# Tuning an antibody Fv against a CBM20 domain-containing protein

Target, a CBM20 domain-containing protein from Opitutae (possibly just one domain of it): MPAVKSTAPRPVLTEITAAVDVGFGNTLYLRGEGPGLSWEKGIPLACVSSERWLVTVGETNKPVVCKFLINDLTWSTGEDYVVAPGSSVVLSPTF

Starting Fv: VH: QVQLQQSGAELVKPGASVKLSCKASGYTFTSPYVNWVRQRPEQGLEWIGWIDTNNGKTQYNEKFKGKATLTTDTSSSTAYMQLSRLTSEDSAVYFCARPDPGGRLQYWGQGTLVTVSA VL: DIVMTQSPATLSVTPGDRVSLSCRASQSVELKLHWYQQKSHESPRLLIKYASLSMSGIPSRFSGSGSGSDFTLSINSVEPEDVGVYYCQNVNSKNKTFGAGTKLELK

Backbone model:
């Protein structure tokens, strides 16, 4: 049995803010790898303003990998976003 | 289910050019980046560059600028790499690779052997 | 360009051994480091993405750790089928450089 560490990394919440305007009447979605995330179906971000969207990813000690979609249909361009667990980041996806 | 099929082996003379292809099949949407990698005999992997198949933007390893030219045909899901002014140092296997947008599998082609010989 | 340094160059092991392969970057690559396995006469296979995220279908004996500039691929009980060359790749910069590889072979 490997030695049990005296302190394990504590899972923490990860906050993701998307700074983007996706047009009136549209909703921004997040797909990826992390608690509550999948590549098959997005979760909606909460609209904070016309150009600001927020989501909290559940507790994890692993990197959160994600991309954004408009209406869970149109993918953001560019490479995957990789977010350190427990961080609070502002991302600026393009479409 | 997703497969990358690369064009067949090439035997060419120094100074020539070749155009290698990498065709995707069996998918609807993946990450748009097609990466190209060289492996010379008995040596490791060298990243050549990528092309974004949606908009044609490229990024090259500086070592390969002027040697490799990446293009794409968006209608056929095919990426191309042209290698110019070939020398014996260009003899290698050339791979293409695409990540799944979900990140679950990265797909690699089978490699294309290019042999440059007088 | 970020230089990726892998050590050891060759690792001779007995099945069942626990092994660690090192990859060091000349500058921080944050979490943007991938690990590949290439068996003889095969295309490379992505094992671990972003330092620690295992790809689907990869045996649980493989794990990755590290961040910044110091990364480790661990195999907790080597099997004969693990023979091959292991490469790390920086994916944080424009030039997506590979390390020179660590050859894993059986004694």
């Amino acid at each position: 049995m490997p030695a049990v560490k005296s302190t394990a990394p504590r899972p923490v919440l990860t906050e993701i803010t998307a700074a983007v305007d996706v047009g009136f009447g549209n909703t921004l979605y997040l797909r990826g790898e992390g608690p509550g995330l999948s590549w098959e179906k997005g979760i909606p971000l909460a609209c904070v303003s016309s150009e600001r969207w927020l989501v909290t990813v559940g507790e994890t000690n692993k990197p959160v990998v994600c991309k954004f979609l408009i209406n869970d249909l149109t993918w953001s361009t560019g490479e995957d976003y990789v977010v350190a667990p427990g961080s609070s980041v502002v991302l600026s996806p393009t479409f | 289910q997703v497969q990358l099929q690369q064009s067949g082996a090439e035997l060419v003379k120094p100074g020539a050019s070749v155009k290698l292809s990498c065709k995707a099949s069996g998918y609807t949407f993946t990450s748009p980046y097609v990466n190209w990698v060289r492996q010379r005999p008995e040596q490791g992997l060298e990243w050549i560059g990528w092309i974004d198949t949606n908009n044609g933007k490229t990024q090259y390893n500086e070592k390969f600028k002027g040697k490799a030219t990446l293009t794409t045909d968006t209608s056929s899901s095919t990426a191309y790499m042209q290698l110019s002014r070939l020398t014996s140092e260009d003899s290698a296997v050339y791979f293409c690779a695409r990540p799944d947008p979900g990140g679950r599998l990265q797909y690699w082609g089978q490699g294309t052997l290019v042999t440059v010989s007088a | 360009d970020i230089v990726m340094t892998q050590s050891p160059a060759t690792l001779s092991v007995t099945p069942g051994d626990r092994v660690s392969l090192s990859c060091r970057a000349s500058q921080s690559v944050e979490l943007k480091l991938h690990w590949y396995q290439q068996k003889s006469h095969e295309s490379p296979r992505l094992l671990i993405k972003y330092a620690s995220l295992s790809m689907s279908g990869i045996p649980s004996r493989f794990s990755g750790s590290g961040s910044g500039s110091d990364f480790t691929l661990s195999i907790n009980s080597v099997e004969p089928e693990d023979v091959g060359v292991y490469y790390c790749q920086n994916v944080n910069s424009k030039n997506k450089t590979f390390g020179a590889g660590t050859k894993l072979e059986l004694k």

The site comprised target strand residues E33, V65, V82 and V83, and loop residues W39, E40, K62, P63, G78, E79, D80 and A84. Numbering is sequential along each chain, rather than by an antibody scheme. All structures and binding effects here were computed, and none was measured.

Initially, light-chain L31, K32, Y50 and L53 covered the target's K62, P63, V65, V82 and A84, and Y50 also packed against and hydrogen-bonded to D80. Light-chain K49 and K96 formed salt bridges with E33 and E79, respectively. Heavy-chain R104 paired with E40, while heavy-chain Y33 lay against G78 and hydrogen-bonded to its backbone.

## The light-chain face

Trial 1, light-chain L31->R/K49->P/Y50->W, gave a much poorer predicted binder than the starting design. No reliable pose emerged. The mutations put a charge where leucine had covered target P63, V82 and A84, removed the partner of E33 and enlarged the ring beside D80, and any of these could have been responsible.

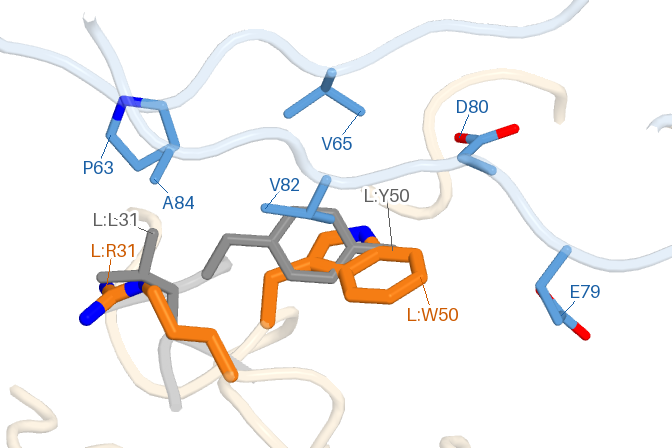
Light-chain Y50->W and L31->R near target P63, V65, D80 and V82, with old side chains gray, new ones orange and target residues blue. Dashes in these pictures mark polar contacts in a single prediction; the text follows the consensus of the predictions, so the two can differ.

In trial 2, heavy-chain F29->L with light-chain Y50->F/K96->R was strongly disfavored by the calculation. The binding mode was again uncertain. F29 had made no steady contact and arginine retained the charge that had paired with target E79, so suspicion fell on the missing Y50 hydroxyl, which had suited the D80 carboxylate.

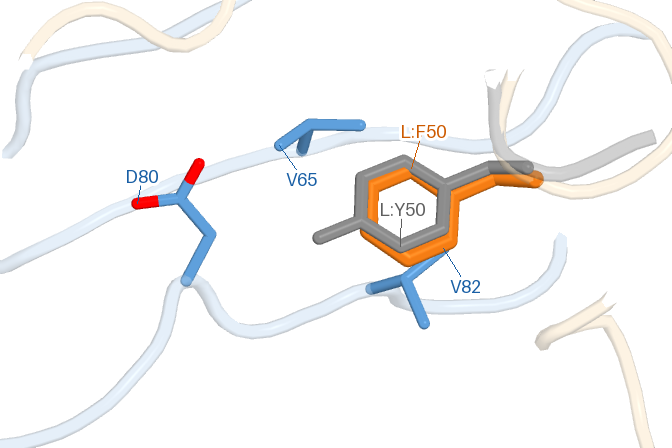
Light-chain Y50->F beside target V65, D80 and V82.

Trial 3 combined heavy-chain G102->Y with light-chain L31->W/K49->H and was predicted to bind far worse. The Fv could not be placed with confidence. Large rings may have crowded target W39, which G102 had only grazed, or the patch under L31. Histidine, being mostly neutral, was also a weak substitute for lysine opposite E33.

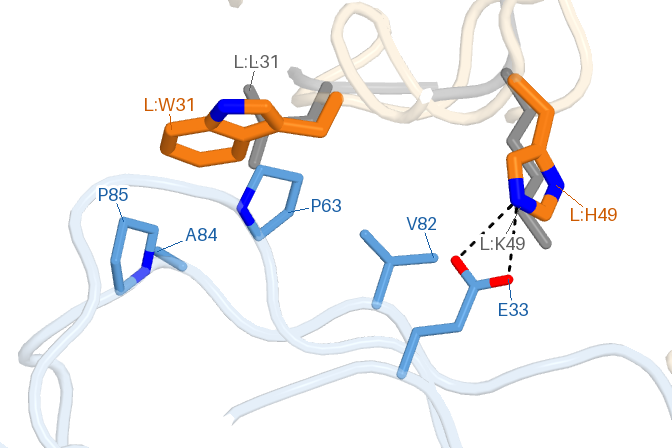
Light-chain L31->W and K49->H near target E33, P63, V82 and A84.

## CDR-H3, CDR-L2 and their neighbors

Trial 4, heavy-chain P101->H with light-chain S52->A, produced a better predicted binder and became the current lead. P101 had lacked a steady contact, whereas H101 packed against target K67 and made a backbone hydrogen bond to W39. S52 had only brushed K62 and P63, while alanine settled its methyl group against the nonpolar P63 ring. Either could have supplied the gain.

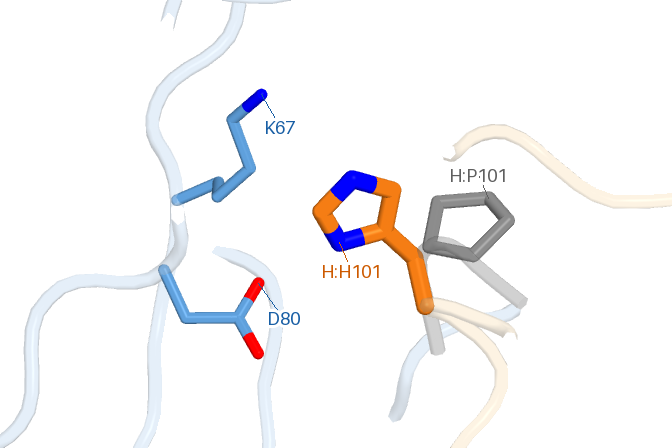
Heavy-chain P101->H near target K67 and D80.

Heavy-chain T30->I/Y33->N with light-chain L53->Y, in trial 5, was computed to be very unfavorable against the current lead. Position 30 had no steady contact either way. Asparagine lost the packing of Y33 on target G78, and Y53 lay against E33 instead of P63, perhaps because the ring fitted the leucine's niche poorly.

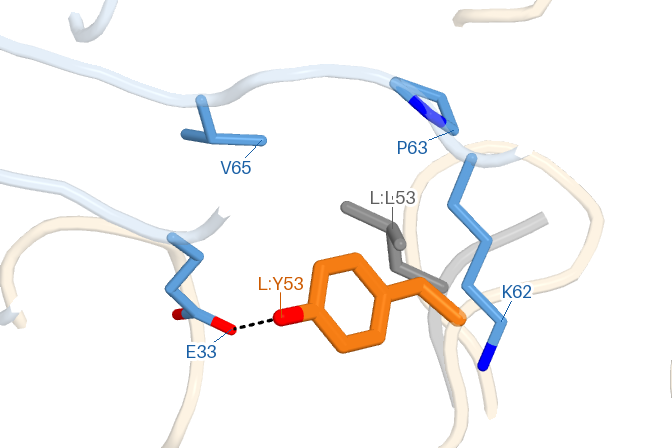
Light-chain L53->Y among target E33, K62, P63 and V65.

Trial 6, heavy-chain Y33->T/G102->F with light-chain Y50->H, was predicted to be harmful. F102 gained packing on target W39 and E40 and a backbone hydrogen bond to W39. However, T33 lost G78, and the smaller H50 kept V82 but gave up V65 and D80. Those losses apparently outweighed the new contacts.

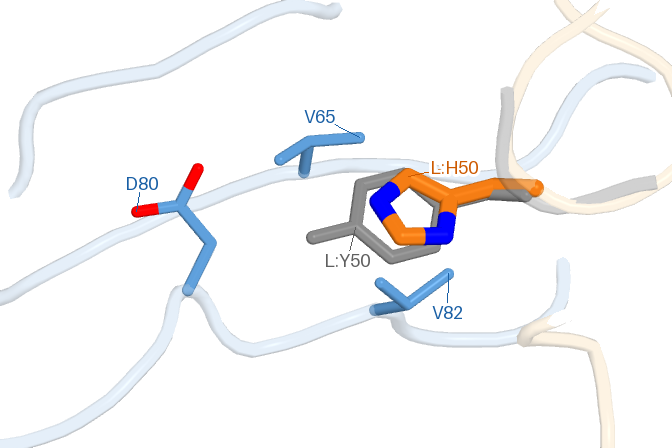
Light-chain Y50->H beside target V65, D80 and V82.

For trial 7, heavy-chain H101->Y with light-chain Y50->M, predicted binding was far worse. No dependable model of the complex resulted. Methionine offered neither a flat ring for the target's valines nor a hydroxyl for D80, though disturbing the H101 contacts with W39 and K67 may also have mattered.

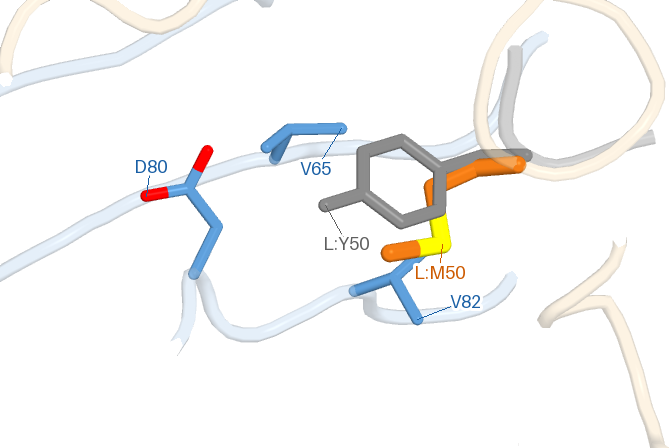
Light-chain Y50->M beside target V65, D80 and V82.

Trial 8, heavy-chain Y33->Q with light-chain K49->V/L53->I, yielded a poorer predicted binder. The pose shifted, and light-chain A52 gained a backbone hydrogen bond to target K62. Isoleucine preserved the P63 packing, but Q33 lost G78 and the short, uncharged V49 could not maintain the E33 salt bridge, making those two the likelier costs.

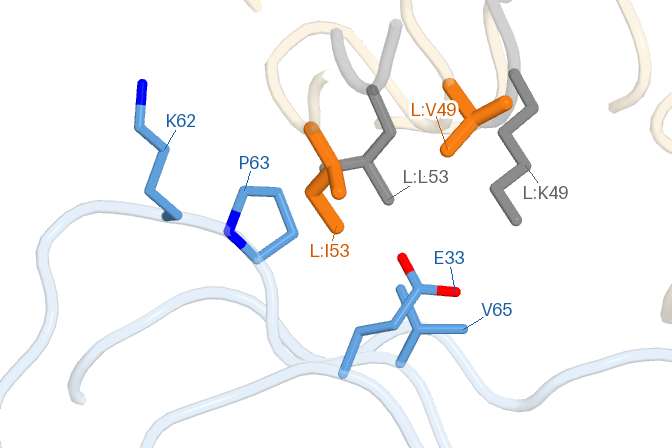
Light-chain L53->I and K49->V near target E33, K62, P63 and V65.

## The rim and the surface around target D80

Light-chain E30->D/N92->K, in trial 9, was predicted to be harmless but no help, and was not kept. Neither position held a steady target contact before or after, consistent with tolerance of a shorter acid and an added charge there.

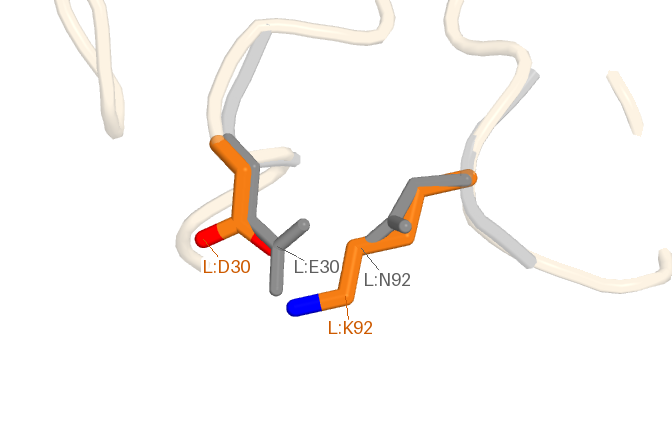
Light-chain E30->D and N92->K, with no target residue close enough to draw.

The calculation disfavored trial 10, heavy-chain G103->F with light-chain Y50->F. F103 packed against target E79, where glycine had only skimmed E33 and W39, and heavy-chain R104 gained a salt bridge to D80. F50 still covered V65 and V82 but lost its hydrogen bond and packing with D80, suggesting that the ring alone did only part of tyrosine's job.

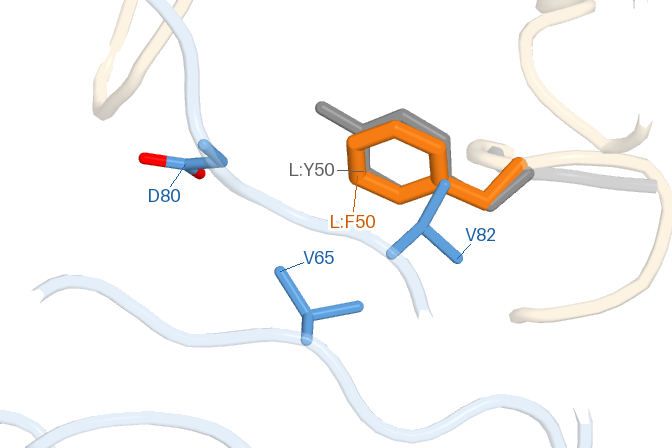
Light-chain Y50->F next to target V65, D80 and V82.

Trial 11, heavy-chain H101->I with light-chain K32->V, was predicted to be very harmful. The modelled pose was unreliable. Both new residues were beta-branched: isoleucine may have distorted the loop at target W39 and K67, and valine may have been too short to reach V82 as lysine had.

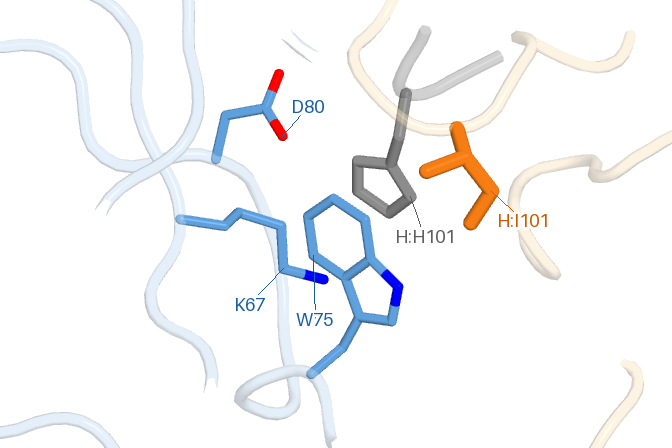
Heavy-chain H101->I near target K67, W75 and D80.

Light-chain Y50->R/L53->F made trial 12 a far poorer predicted binder. Its placement was unresolved. Arginine could in principle pair with target D80, but probably covered V65 and V82 less well than a ring, while phenylalanine added bulk where leucine had met P63.

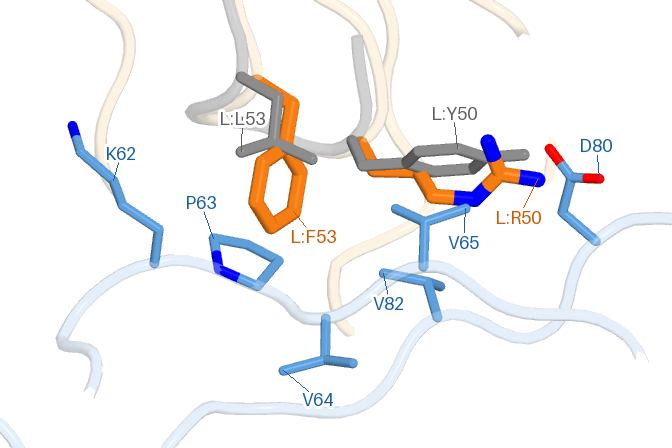
Light-chain Y50->R and L53->F, laid onto the earlier design's pose, near target K62, P63, V65, D80 and V82.

Trial 13 paired heavy-chain H101->L with light-chain Y50->R and was computed to be highly unfavorable. It too lacked a trustworthy pose. Failing with a different partner mutation strengthened the case against arginine over the target's valines, although replacing H101 beside W39 and K67 confounded the result.

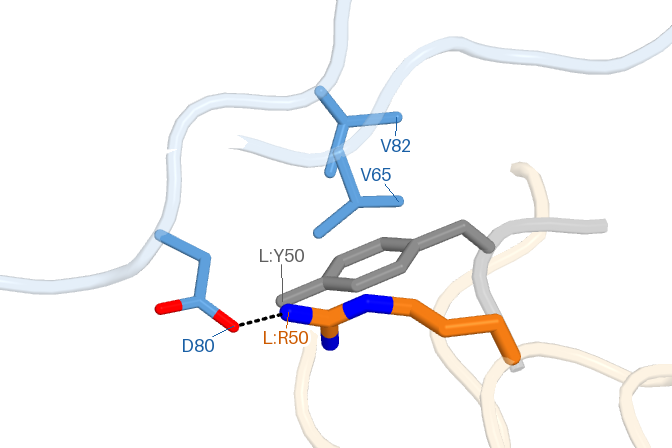
Light-chain Y50->R beside target V65, D80 and V82.

## The heavy-chain loops and the patch around target P63

Trial 14, heavy-chain D100->T/H101->P/G103->L, was favored by the calculation and became the current lead. Position 100 made no steady contact either way, the restored proline gave up histidine's contacts and just grazed target W39, and L103 barely reached D80. Elsewhere in the heavy chain, G102 gained a backbone hydrogen bond to D80, R104 packed against W39, and Y33 lost its G78 packing. The benefit may therefore have come from reshaping the loop.

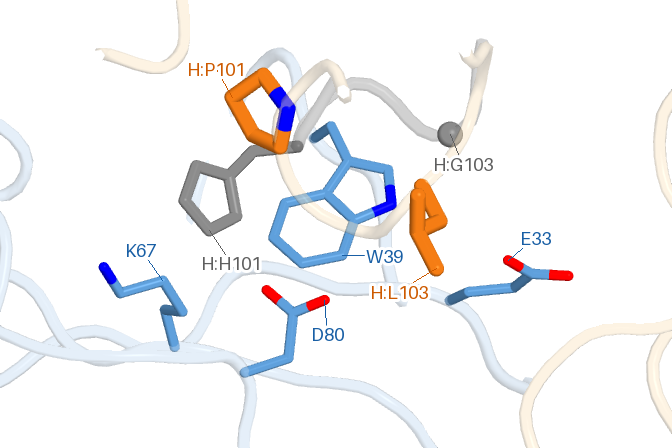
Heavy-chain H101->P and G103->L near target E33, W39, K67 and D80.

In trial 15, heavy-chain R104->K with light-chain Y50->F/L53->D was predicted to bind much worse than the new lead. K104 left target W39 and E40 for E33, which light-chain K49 lost. F50 added P63 but dropped D80, while D53 formed a salt bridge with K62 but left P63. Heavy-chain P101 gained packing on W39, yet light-chain L31 lost V82 and A52 lost P63. New charge pairs apparently could not make up for the disrupted light-chain face.

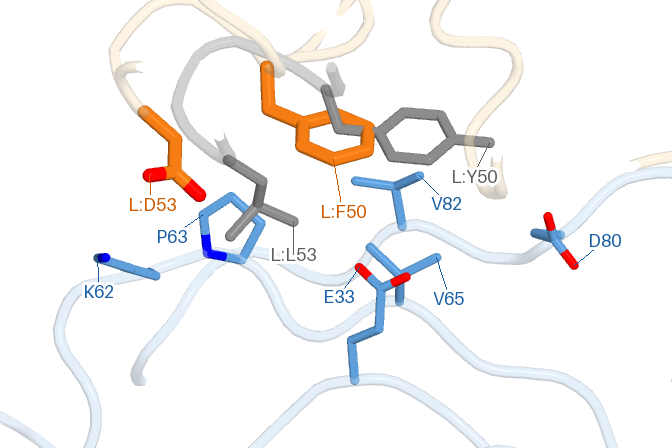
Light-chain Y50->F and L53->D among target E33, K62, P63, V65, D80 and V82.

Heavy-chain S31->D/T100->D/L105->K, in trial 16, was predicted to be helpful and became the current lead. None of these positions had a steady target contact before or after. Heavy-chain P101 now packed on target W39 and light-chain K32 hydrogen-bonded to the D80 backbone, while heavy-chain G102 lost its D80 bond and R104 lost W39 and E40. The contacts did not clearly explain the gain.

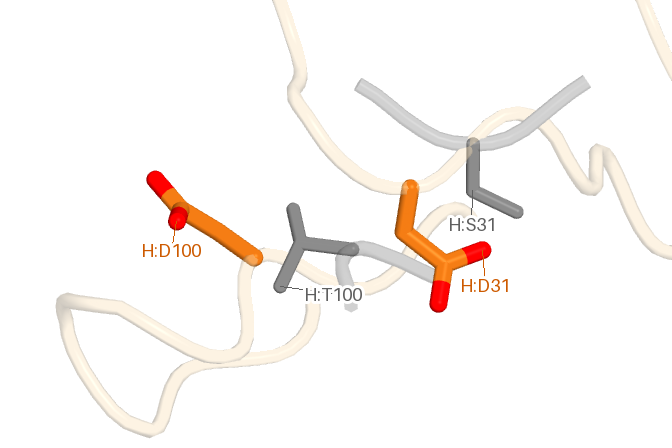
Heavy-chain S31->D and T100->D, with no target residue near enough to show.

Trial 17, heavy-chain Y33->R with light-chain L31->R, gave a much poorer predicted binder. The pose moved. R33 packed against target G78 and E79, which tyrosine had been only skimming, and hydrogen-bonded to the G78 backbone, while heavy-chain R104 regained W39 and E40. But R31 kept only P63, leaving V82 and A84, and light-chain K32 lost its D80 bond and A52 its P63 packing. A charged side chain seemed ill suited to that nonpolar patch.

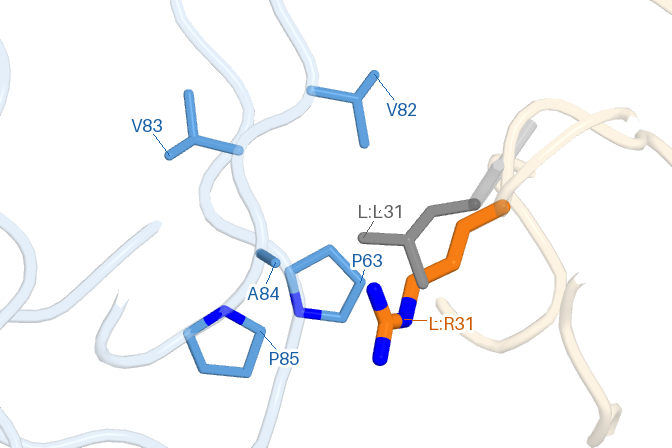
Light-chain L31->R near target P63, V82 and A84.

Light-chain Y50->F/L53->F, in trial 18, was heavily disfavored by the calculation. No convincing pose was found. The pair removed the hydroxyl that had bonded to target D80 and put a rigid ring where leucine had packed on K62 and P63, two kinds of change already seen in unfavorable trials.

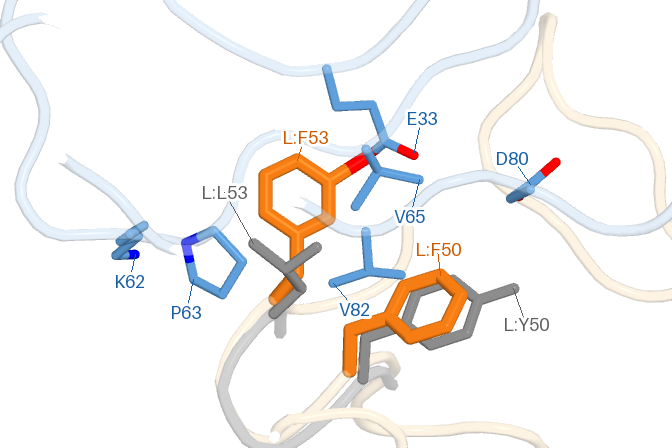
Light-chain Y50->F and L53->F near target K62, P63, V65, D80 and V82.

## The whole interface

The best design came from trial 16. It was predicted to bind far better than the start, with a confidently modelled interface. Since heavy-chain positions 100 and 101 had reverted, it differed from the start only by heavy-chain S31->D/G103->L/L105->K and light-chain S52->A, none of them tested alone.

Final Fv: VH: QVQLQQSGAELVKPGASVKLSCKASGYTFTDPYVNWVRQRPEQGLEWIGWIDTNNGKTQYNEKFKGKATLTTDTSSSTAYMQLSRLTSEDSAVYFCARPDPGLRKQYWGQGTLVTVSA VL: DIVMTQSPATLSVTPGDRVSLSCRASQSVELKLHWYQQKSHESPRLLIKYAALSMSGIPSRFSGSGSGSDFTLSINSVEPEDVGVYYCQNVNSKNKTFGAGTKLELK

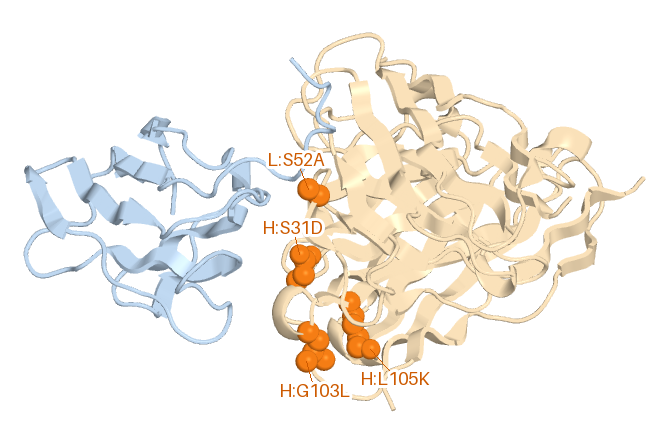
The final complex, with the target pale blue, the binder pale orange and side chains that differ from the start as orange spheres.

The predictions favored a light-chain face matched to the target's nonpolar patch: leucine at 31 over P63, V82 and A84, alanine at 52 on P63, and an aliphatic side chain at 53 against K62 and P63. At light-chain 50 they favored tyrosine, with its ring on V65 and V82 and its hydroxyl at D80. Every variant replacing it was predicted to bind worse, though each carried other mutations.

Around that core, they favored positive residues facing the target's acidic surface: light-chain K49 and heavy-chain R104 at E33, light-chain K96 at E79, and light-chain K32 along V82 and the D80 backbone. Heavy-chain P101 packed on W39, and the gains all involved changes in CDR-H3, where a favorable loop shape may have mattered more than any one contact. The changes to avoid, on these predictions, were charge or extra bulk at light-chain 31 and 53, loss of the positive charge at 49, and replacement of Y50, even in exchange for new contacts elsewhere.